# Redesigning a minibinder for a Listeria little finger domain protein

The target is a DNA polymerase Y-family little finger domain-containing protein from Listeria.

Target sequence: MIRWPLFQLRLTLERDYHDPFEVAIVIREMAEEIAMRLRKHHVNTTVVHIGVRYSKYSIKSGFRHQLKIEATSSTKEIVTHFLTLFWKYYENEAVRQVEMNCGGIVKKIGLQLNIFENPIQTVNQEQLDVTIDKIRARYGFKSMMHASSLLTGSTGLTRSEMVGGHKG

Starting binder: MKSLKEEAKEVYKILIENGEVPPTISVADDGIVLISVDKNGKKIEIIVVRKSEIDSAKPKIMKIFDSVDDEDKDNVKVLIVD

Structure prediction before any mutation:
């Protein structure tokens, strides 16, 4: 078992989030950070895992699910997989904590092309991810965010105060 | 201390060094600089804003975000400098 804490984030929200679209923004921000870490360490993930804990006032406690995926370090693919799990299992309760982990880590040895995808579009997307990573390396991860993160509910400006098993 | 334009030129340099199609830089009123990259119909918008100006710039940033086609909204980024 190798270094799964490096590709894990756990965030206790400052309040109960009643709007699942605000939670989806948080999930995107967390997934972007994990994807950048995967690329920094030259690895791909084959397993995405999400855990959601609901409010203490909720009848339900939360859920945990994982999904086996094609090996990737693409931000777009990883965000999509985490959001798919969230929307599939979300039970209309207020959310208090989100935990995300990318597991099944494998060495990245080259760009993987899917026969159902345009090869040029796949290459362009990887170049964009690397470019964003370099901008973030120059200015700091928290200095760059998705525009929707300026909306209420974003944790992008406060992520340095997160509680959890985050390891560098 | 670098001006907003100088920060945008640093971003432009990173884009060119990584083989991006030459981006377009637009200086907008209200203290933002917009850097646009169009790669075979896939658009990335990078909005550079000073930290002290975020609140006053937010309406303009959201106007830019709202004007982008839904399939490209994931590629609208804000870079906060200072």
């Amino acid at each position: 078992m190798i270094r799964w804490p490096l590709f894990q984030l756990r965030l206790t929200l400052e309040r109960d989030y009643h709007d699942p679209f605000e939670v989806a923004i948080v999930i995107r921000e967390m997934a972007e950070e994990i994807a950048m870490r995967l690329r920094k360490h030259h690895v791909n993930t084959t397993v995405v895992h999400i855990g959601v804990r609901y409010s203490k006032y909720s009848i339900k406690s939360g859920f945990r699910h994982q999904l086996k995926i094609e090996a990737t370090s693409s931000t777009k693919e990883i965000v999509t997989h985490f959001l798919t799990l969230f929307w599939k299992y979300y039970e209309n309760e207020a959310v208090r904590q989100v935990e995300m982990n990318c597991g099944g880590i494998v060495k990245k040895i080259g760009l993987q092309l899917n026969i159902f995808e345009n090869p040029i579009q796949t290459v362009n997307q990887e170049q964009l991810d690397v470019t964003i990573d370099k901008i973030r390396a120059r200015y700091g991860f928290k200095s760059m965010m998705h525009a929707s993160s300026l909306l209420t509910g974003s944790t992008g400006l406060t992520r340095s105060e997160m509680v959890g098993g985050h390891k560098g | 201390m670098k001006s907003l334009k100088e920060e945008a030129k640093e971003v432009y340099k990173i884009l060119i060094e990584n083989g991006e199609v030459p981006p377009t830089i637009s200086v907008a009123d209200d203290g933002i600089v917009l850097i646009s990259v169009d790669k075979n119909g896939k658009k990335i918008e990078i909005i550079v804003v000073r930290k002290s100006e975020i609140d006053s710039a937010k309406p303009k940033i959201m106007k830019i975000f709202d004007s982008v086609d839904d399939e490209d909204k994931d590629n609208v980024k804000v870079l906060i400098v200072d």

Every structure and binding outcome here is a computer prediction, not a measurement.

1. The starting binder is the first template, the design to beat. It receives I61L, in helix 2 where Ile61 touches the target's Leu150, and D74L, in a loop where Asp74 forms a salt bridge with the target's Arg28. With these changes, predicted binding declines sharply. The complex can no longer be placed with confidence. Leucine cannot pair with arginine's charge, a plausible cause, but position 61 may share the blame.

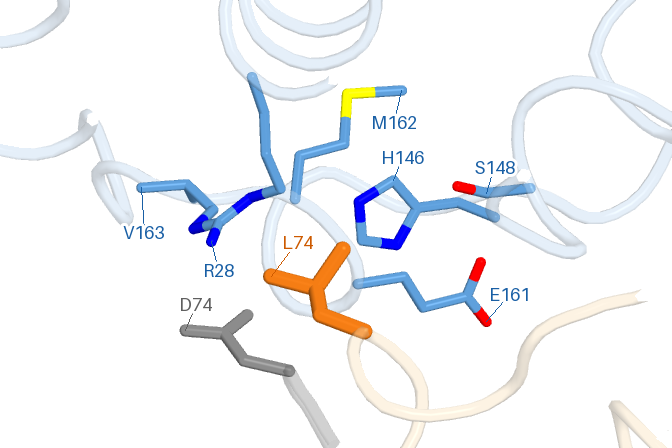
D74L near the target's Arg28 and His146, with the old side chain gray, the new one orange and target residues blue. In every panel, a dashed line is a polar contact in that particular model; only those that persist from model to model count as bonds in the text.

2. Next come K42E and I80Q. Lys42, on strand 3, hydrogen-bonds to the target's Gln125 and lies near its like-charged Lys76. Ile80, on strand 4, pairs backbones with the target's Ser143 and touches Met145. This design is predicted to outbind the template, and replaces it. Glu42 only grazes the target, while Gln80 keeps the old contacts and adds a hydrogen bond to the target's Lys142 backbone. Less repulsion, the extra bond or both could be responsible.

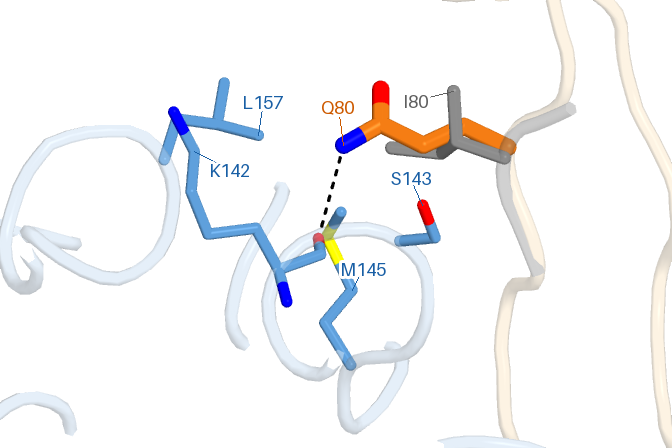
I80Q with the target's Lys142, Ser143 and Met145.

3. E7H alters a helix 1 glutamate that hydrogen-bonds to the target's Tyr139 through both backbone and side chain. The change is predicted to preserve affinity, and the template stays. His7 lies against Tyr139 and retains one hydrogen bond, suggesting that a negative charge is not essential here.

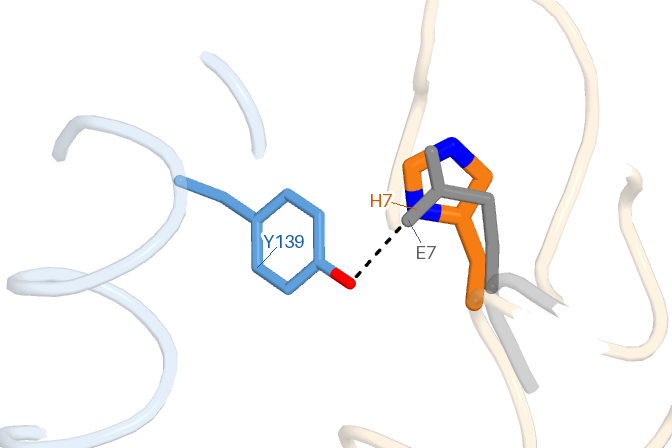
E7H beside the target's Tyr139.

4. L79F enlarges a strand 4 leucine nestled among the target's Ile135, Tyr139, Ser143 and Met144. Modelled affinity moves downward, so Leu79 stays. Phe79 has the same neighbors, but the binder's Glu7 loses its hydrogen bonds to Tyr139, and Val11 loses touch with that ring. The extra bulk probably disturbs how helix 1 meets the tyrosine.

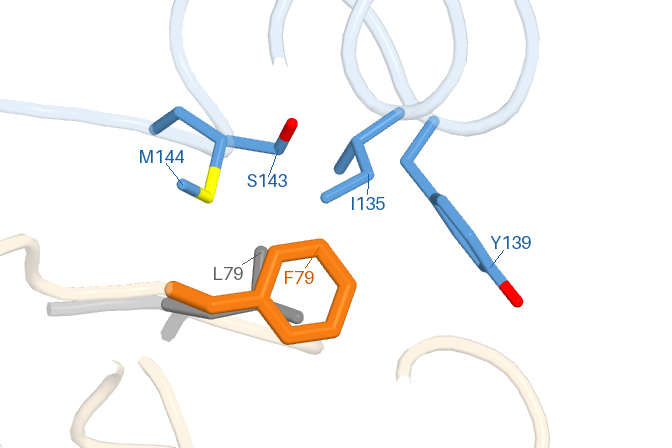
L79F among the target's Ile135, Tyr139, Ser143 and Met144.

5. K77F replaces a strand 4 lysine that forms a salt bridge with the target's Glu32 and rests against Met144. The change is predicted to favor complex formation, and this design becomes the template. Phe77 contacts the target's Ile132, Met144 and His146. Covering this largely nonpolar patch with a ring seems to be worth more than the salt bridge.

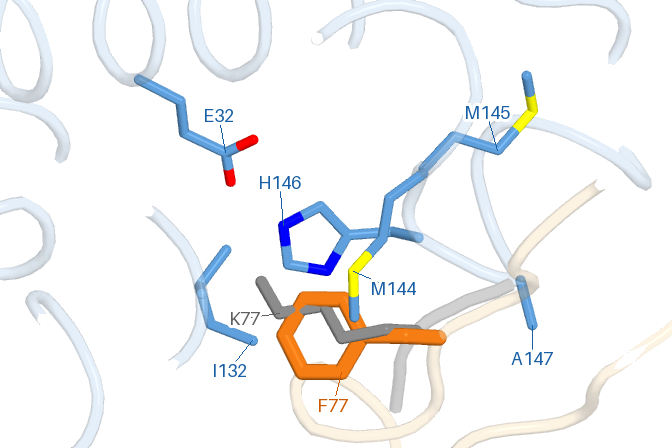
K77F with the target's Glu32, Ile132, Met144 and His146.

6. F77K takes that ring away from the target's Ile132, Met144 and His146, while L79A shortens the leucine beside its Ile135 and Tyr139. When both enter the template, predicted binding falls steeply, and neither is kept. Lys77 does not recover its salt bridge, and Ala79 only brushes the target's Ser143 and Met144. Design 5 already favored phenylalanine over lysine, and the space left by alanine likely adds to the loss.

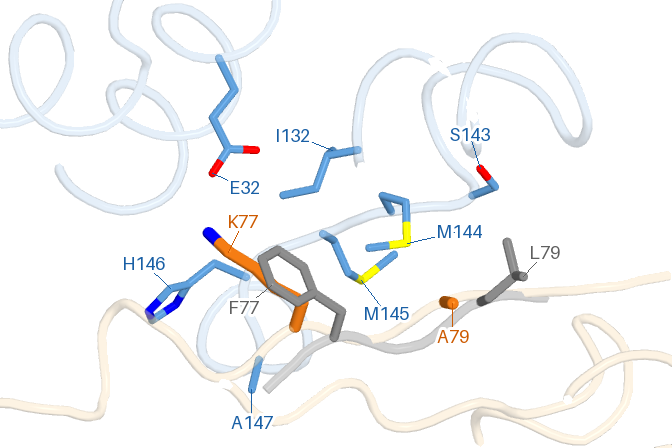
F77K and L79A with the target's Ile132, Ser143, Met144 and His146.

7. F65M changes a helix 2 residue lying against the target's Ala147, Ser148 and Leu151. The design matches the template in predicted binding, so Phe65 remains. Methionine reaches the same three residues, which suggests that this spot accepts a sizeable nonpolar side chain with or without a ring.

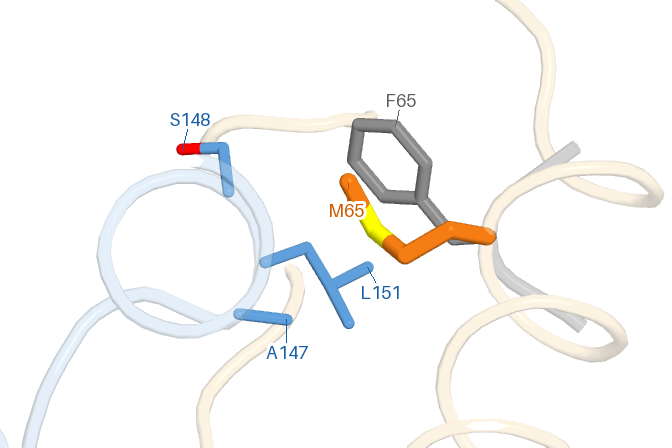
F65M against the target's Ala147, Ser148 and Leu151.

8. E7Q neutralizes the glutamate that hydrogen-bonds to the target's Tyr139. The computed result is affinity-preserving, and Glu7 stays. Gln7 keeps only the backbone bond, but the binder's Glu10 gains a hydrogen bond to Tyr139, perhaps making up the difference.

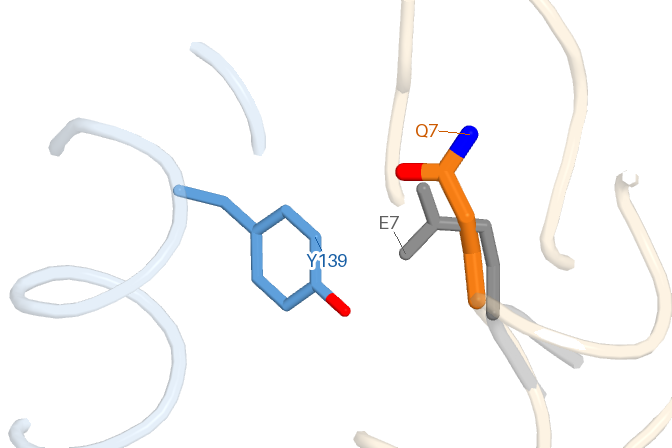
E7Q beside the target's Tyr139.

9. N18Y and I44L arrive together. Asn18, in helix 1, hydrogen-bonds to the target's Gln127, Thr131 and Lys134, and Ile44, on strand 3, touches its Leu128. Predicted affinity moves upward, giving a new template. Tyr18 lies along the target's Gln127, Leu128 and Thr131, Leu44 still meets Leu128, and the binder's Glu17 gains a salt bridge with the target's Lys134. A broad ring may suit this helical surface better than a small amide, though I44L could also contribute.

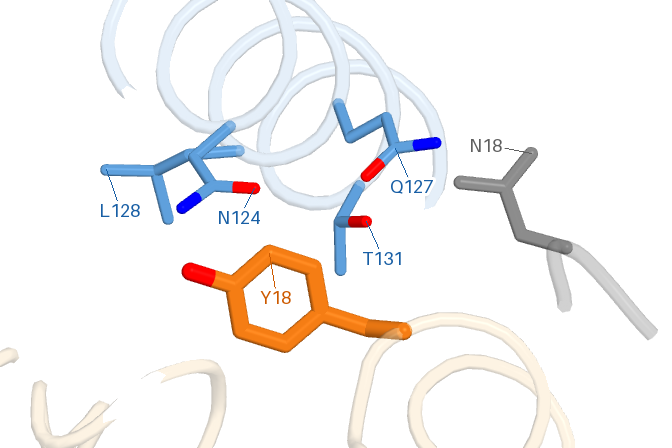
N18Y near the target's Gln127, Leu128 and Thr131, with the old binder laid onto the new pose.

10. K51R changes a loop lysine with no consistent target contact, and M62K a helix 2 methionine touching the target's Leu151. The pair is expected to leave complex formation unaffected, and is not carried forward. Arg51 hydrogen-bonds to the target's Ser143, and Lys62 still touches Leu151, presumably through its carbon chain. Either both effects are small or they cancel.

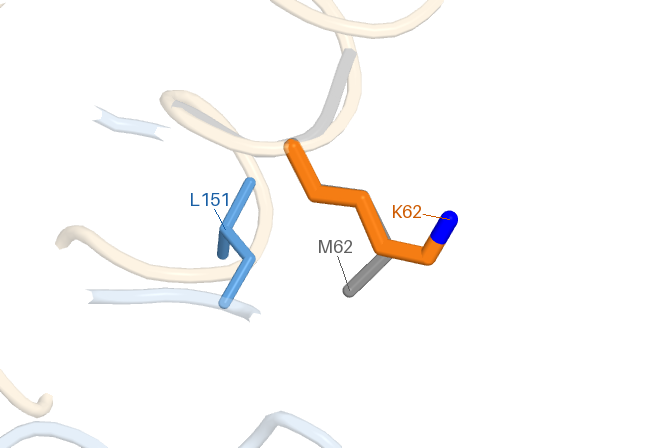
M62K beside the target's Leu151, with the old binder laid onto the new pose.

11. K39N and N40L alter adjacent loop residues. Lys39 touches and hydrogen-bonds to the target's Gln127, while Asn40 hydrogen-bonds to its Asn124. With both introduced, modelled binding improves, and this design becomes the template. Leu40 reaches the target's Ile120 and Gln121, and the binder's Asn39 and Asp38 now bond to Asn124. The loop appears to gain nonpolar contact while keeping Asn124 satisfied, though neither change is tested alone.

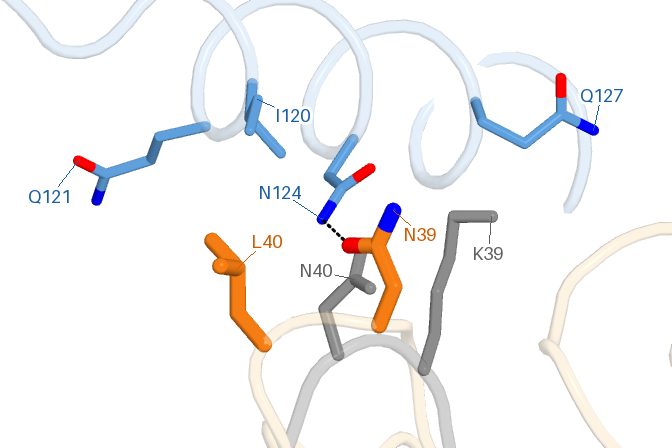
N40L and K39N with the target's Ile120, Gln121, Asn124 and Gln127.

12. Y18F removes the hydroxyl from the ring lying along the target's Gln127, Leu128 and Thr131. The design is predicted to underperform the template, so Tyr18 stays. Phe18 touches the same residues, but the binder's Asp38 and Asn39 lose their bonds to the target's Asn124. Tyr18 had no hydrogen bond to the target, so its own contacts don't explain the drop.

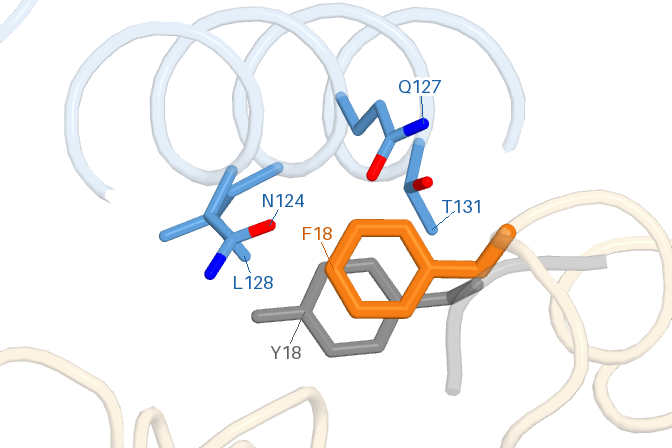
Y18F with the target's Asn124, Gln127, Leu128 and Thr131.

13. D74H replaces the loop aspartate that forms a salt bridge with the target's Arg28 and a backbone hydrogen bond to its His146. The change is predicted to lower affinity, and is dropped. His74 keeps the backbone bond but loses the salt bridge. Together with design 1, this points to the value of a negative charge opposite Arg28.

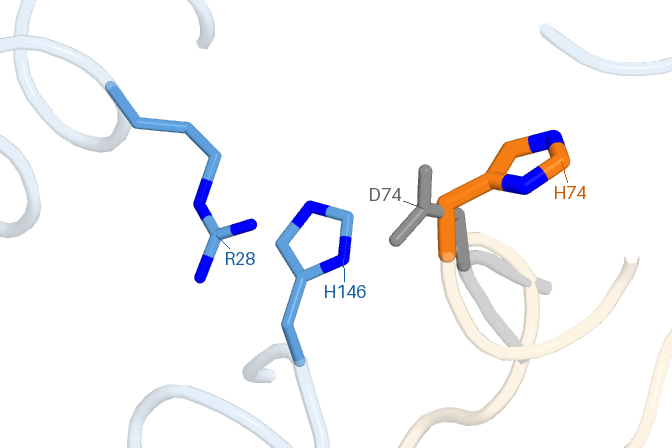
D74H with the target's Arg28 and His146.

14. Y18E replaces the ring beside the target's Gln127, Leu128 and Thr131, and N39Y replaces the asparagine bonded to its Asn124. Computed affinity goes down, and the template stands. Glu18 forms a salt bridge with the target's Lys134, while Tyr39 touches Leu128 and hydrogen-bonds to Thr131. The new ring covers some of the old one's ground, but apparently the new contacts do not repay those lost.

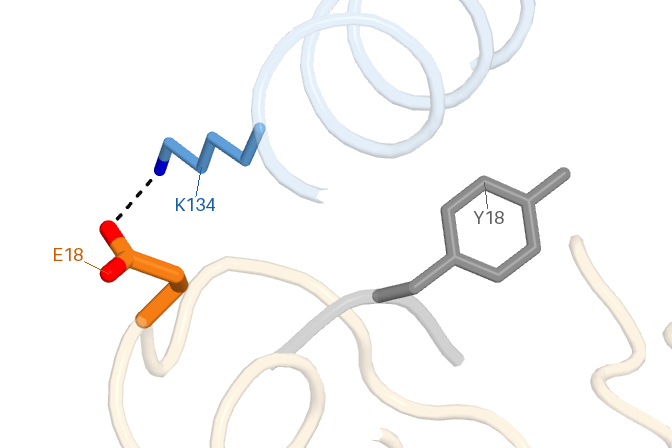
Y18E near the target's Lys134, with the old binder laid onto the new pose.

15. N39W also replaces the asparagine bonded to the target's Asn124. It comes with V78I on strand 4, where Val78 pairs backbones with the target's Met145 and touches Ala147 and Leu150. The combination is predicted to disfavor complex formation, and is set aside. Ile78 keeps valine's contacts. Trp39 lies along the target's Gln127, Leu128 and Thr131, and the binder's Tyr18 loses Leu128. The two rings may compete for one surface, although V78I cannot be ruled out.

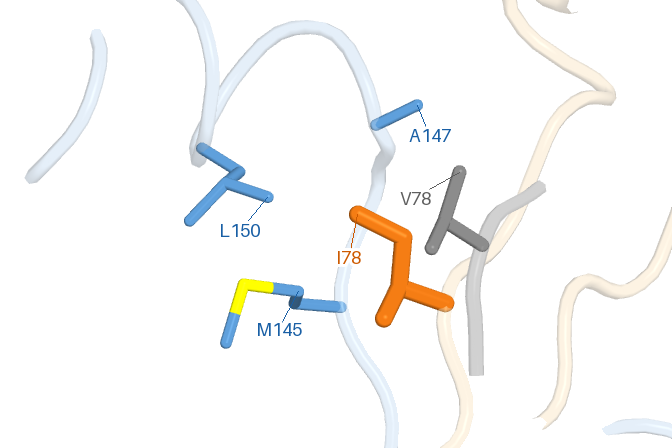
V78I with the target's Met145, Ala147 and Leu150.

16. I14K changes a helix 1 isoleucine resting against the target's Lys134 and Ile135, and F77W enlarges the ring beside its Ile132, Met144 and His146. Predicted binding declines, so neither is kept. Trp77 extends its reach to the target's Arg136 and Met145, but Lys14 only skims Thr131 and Arg138, and the binder's Glu10 loses its salt bridge with Arg138. Trading nonpolar contact for a positive charge near basic residues may be the cost, though tryptophan's own effect is unknown.

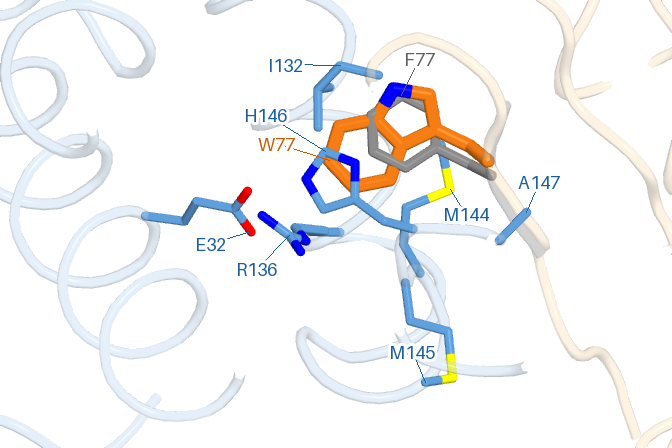
F77W with the target's Ile132, Arg136, Met144, Met145 and His146.

17. I14R alone replaces that same isoleucine beside the target's Lys134 and Ile135. The design falls short of the template in modelled binding, and Ile14 stays. Arg14 keeps both contacts but sits close to the target's Arg138, which again loses its salt bridge with the binder's Glu10. Charge repulsion is a likely reason, and would fit the lysine result too.

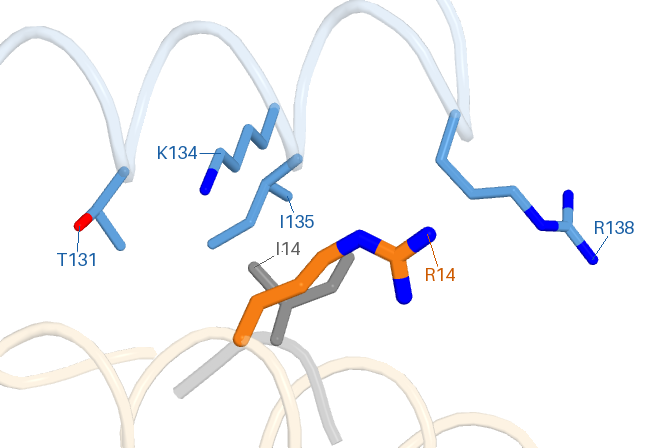
I14R among the target's Thr131, Lys134, Ile135 and Arg138.

18. E7M replaces the glutamate that touches and hydrogen-bonds to the target's Tyr139, and D55E lengthens a helix 2 residue with no lasting target contact. The pair is predicted to be affinity-lowering, and the template is retained. Met7 hardly reaches Tyr139, and Glu55 still has no steady partner. Histidine and glutamine each kept a hydrogen bond from position 7, so losing both bonds is the likelier cause, though the changes are not separated.

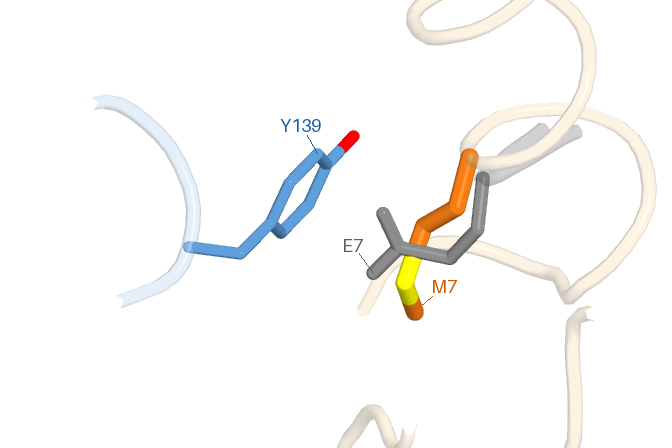
E7M beside the target's Tyr139.

The best binder overall is design 11, carrying N18Y, K39N, N40L, K42E, I44L, K77F and I80Q. It is predicted to bind far better than the starting binder, with a confidently modelled interface.

Final sequence: MKSLKEEAKEVYKILIEYGEVPPTISVADDGIVLISVDNLGEKLEIIVVRKSEIDSAKPKIMKIFDSVDDEDKDNVFVLQVD

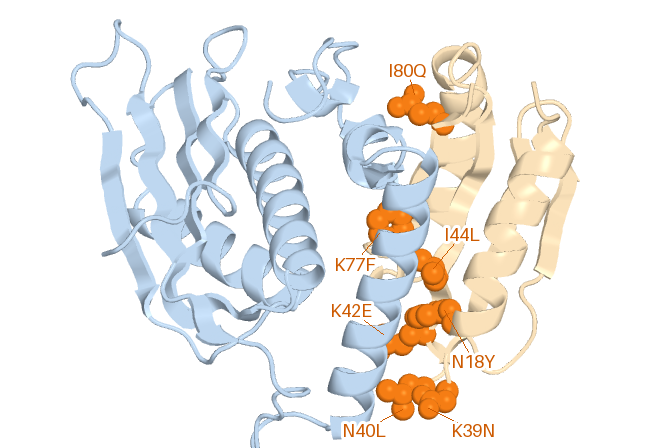
The final complex, with the target pale blue, the binder pale orange and side chains that differ from the start as orange spheres.

So what does this target want? The predictions favor a binder whose strand 4 pairs backbones with the target's Ser143, Met145 and Ala147. On that strand, they prefer phenylalanine to lysine at 77, and leucine at 79, where phenylalanine does worse and alanine appears in a much weaker design. Asp74 supplies a negative charge for the target's Arg28, while nonpolar side chains at 61 and 65 cover its Leu150 and Leu151.

On helix 1, the predictions favor a polar residue at 7 that stays bonded to the target's Tyr139, isoleucine at 14 and tyrosine at 18, with Glu10 and Glu17 facing the target's Arg138 and Lys134. Asn39 with Leu40 suits the target's Ile120 to Asn124 stretch, and Glu42 with Gln80 is likewise favored as a pair. They argue against a positive charge at 14, losing the acid at 74 or the hydroxyl at 18 and, less certainly, a large ring at 39.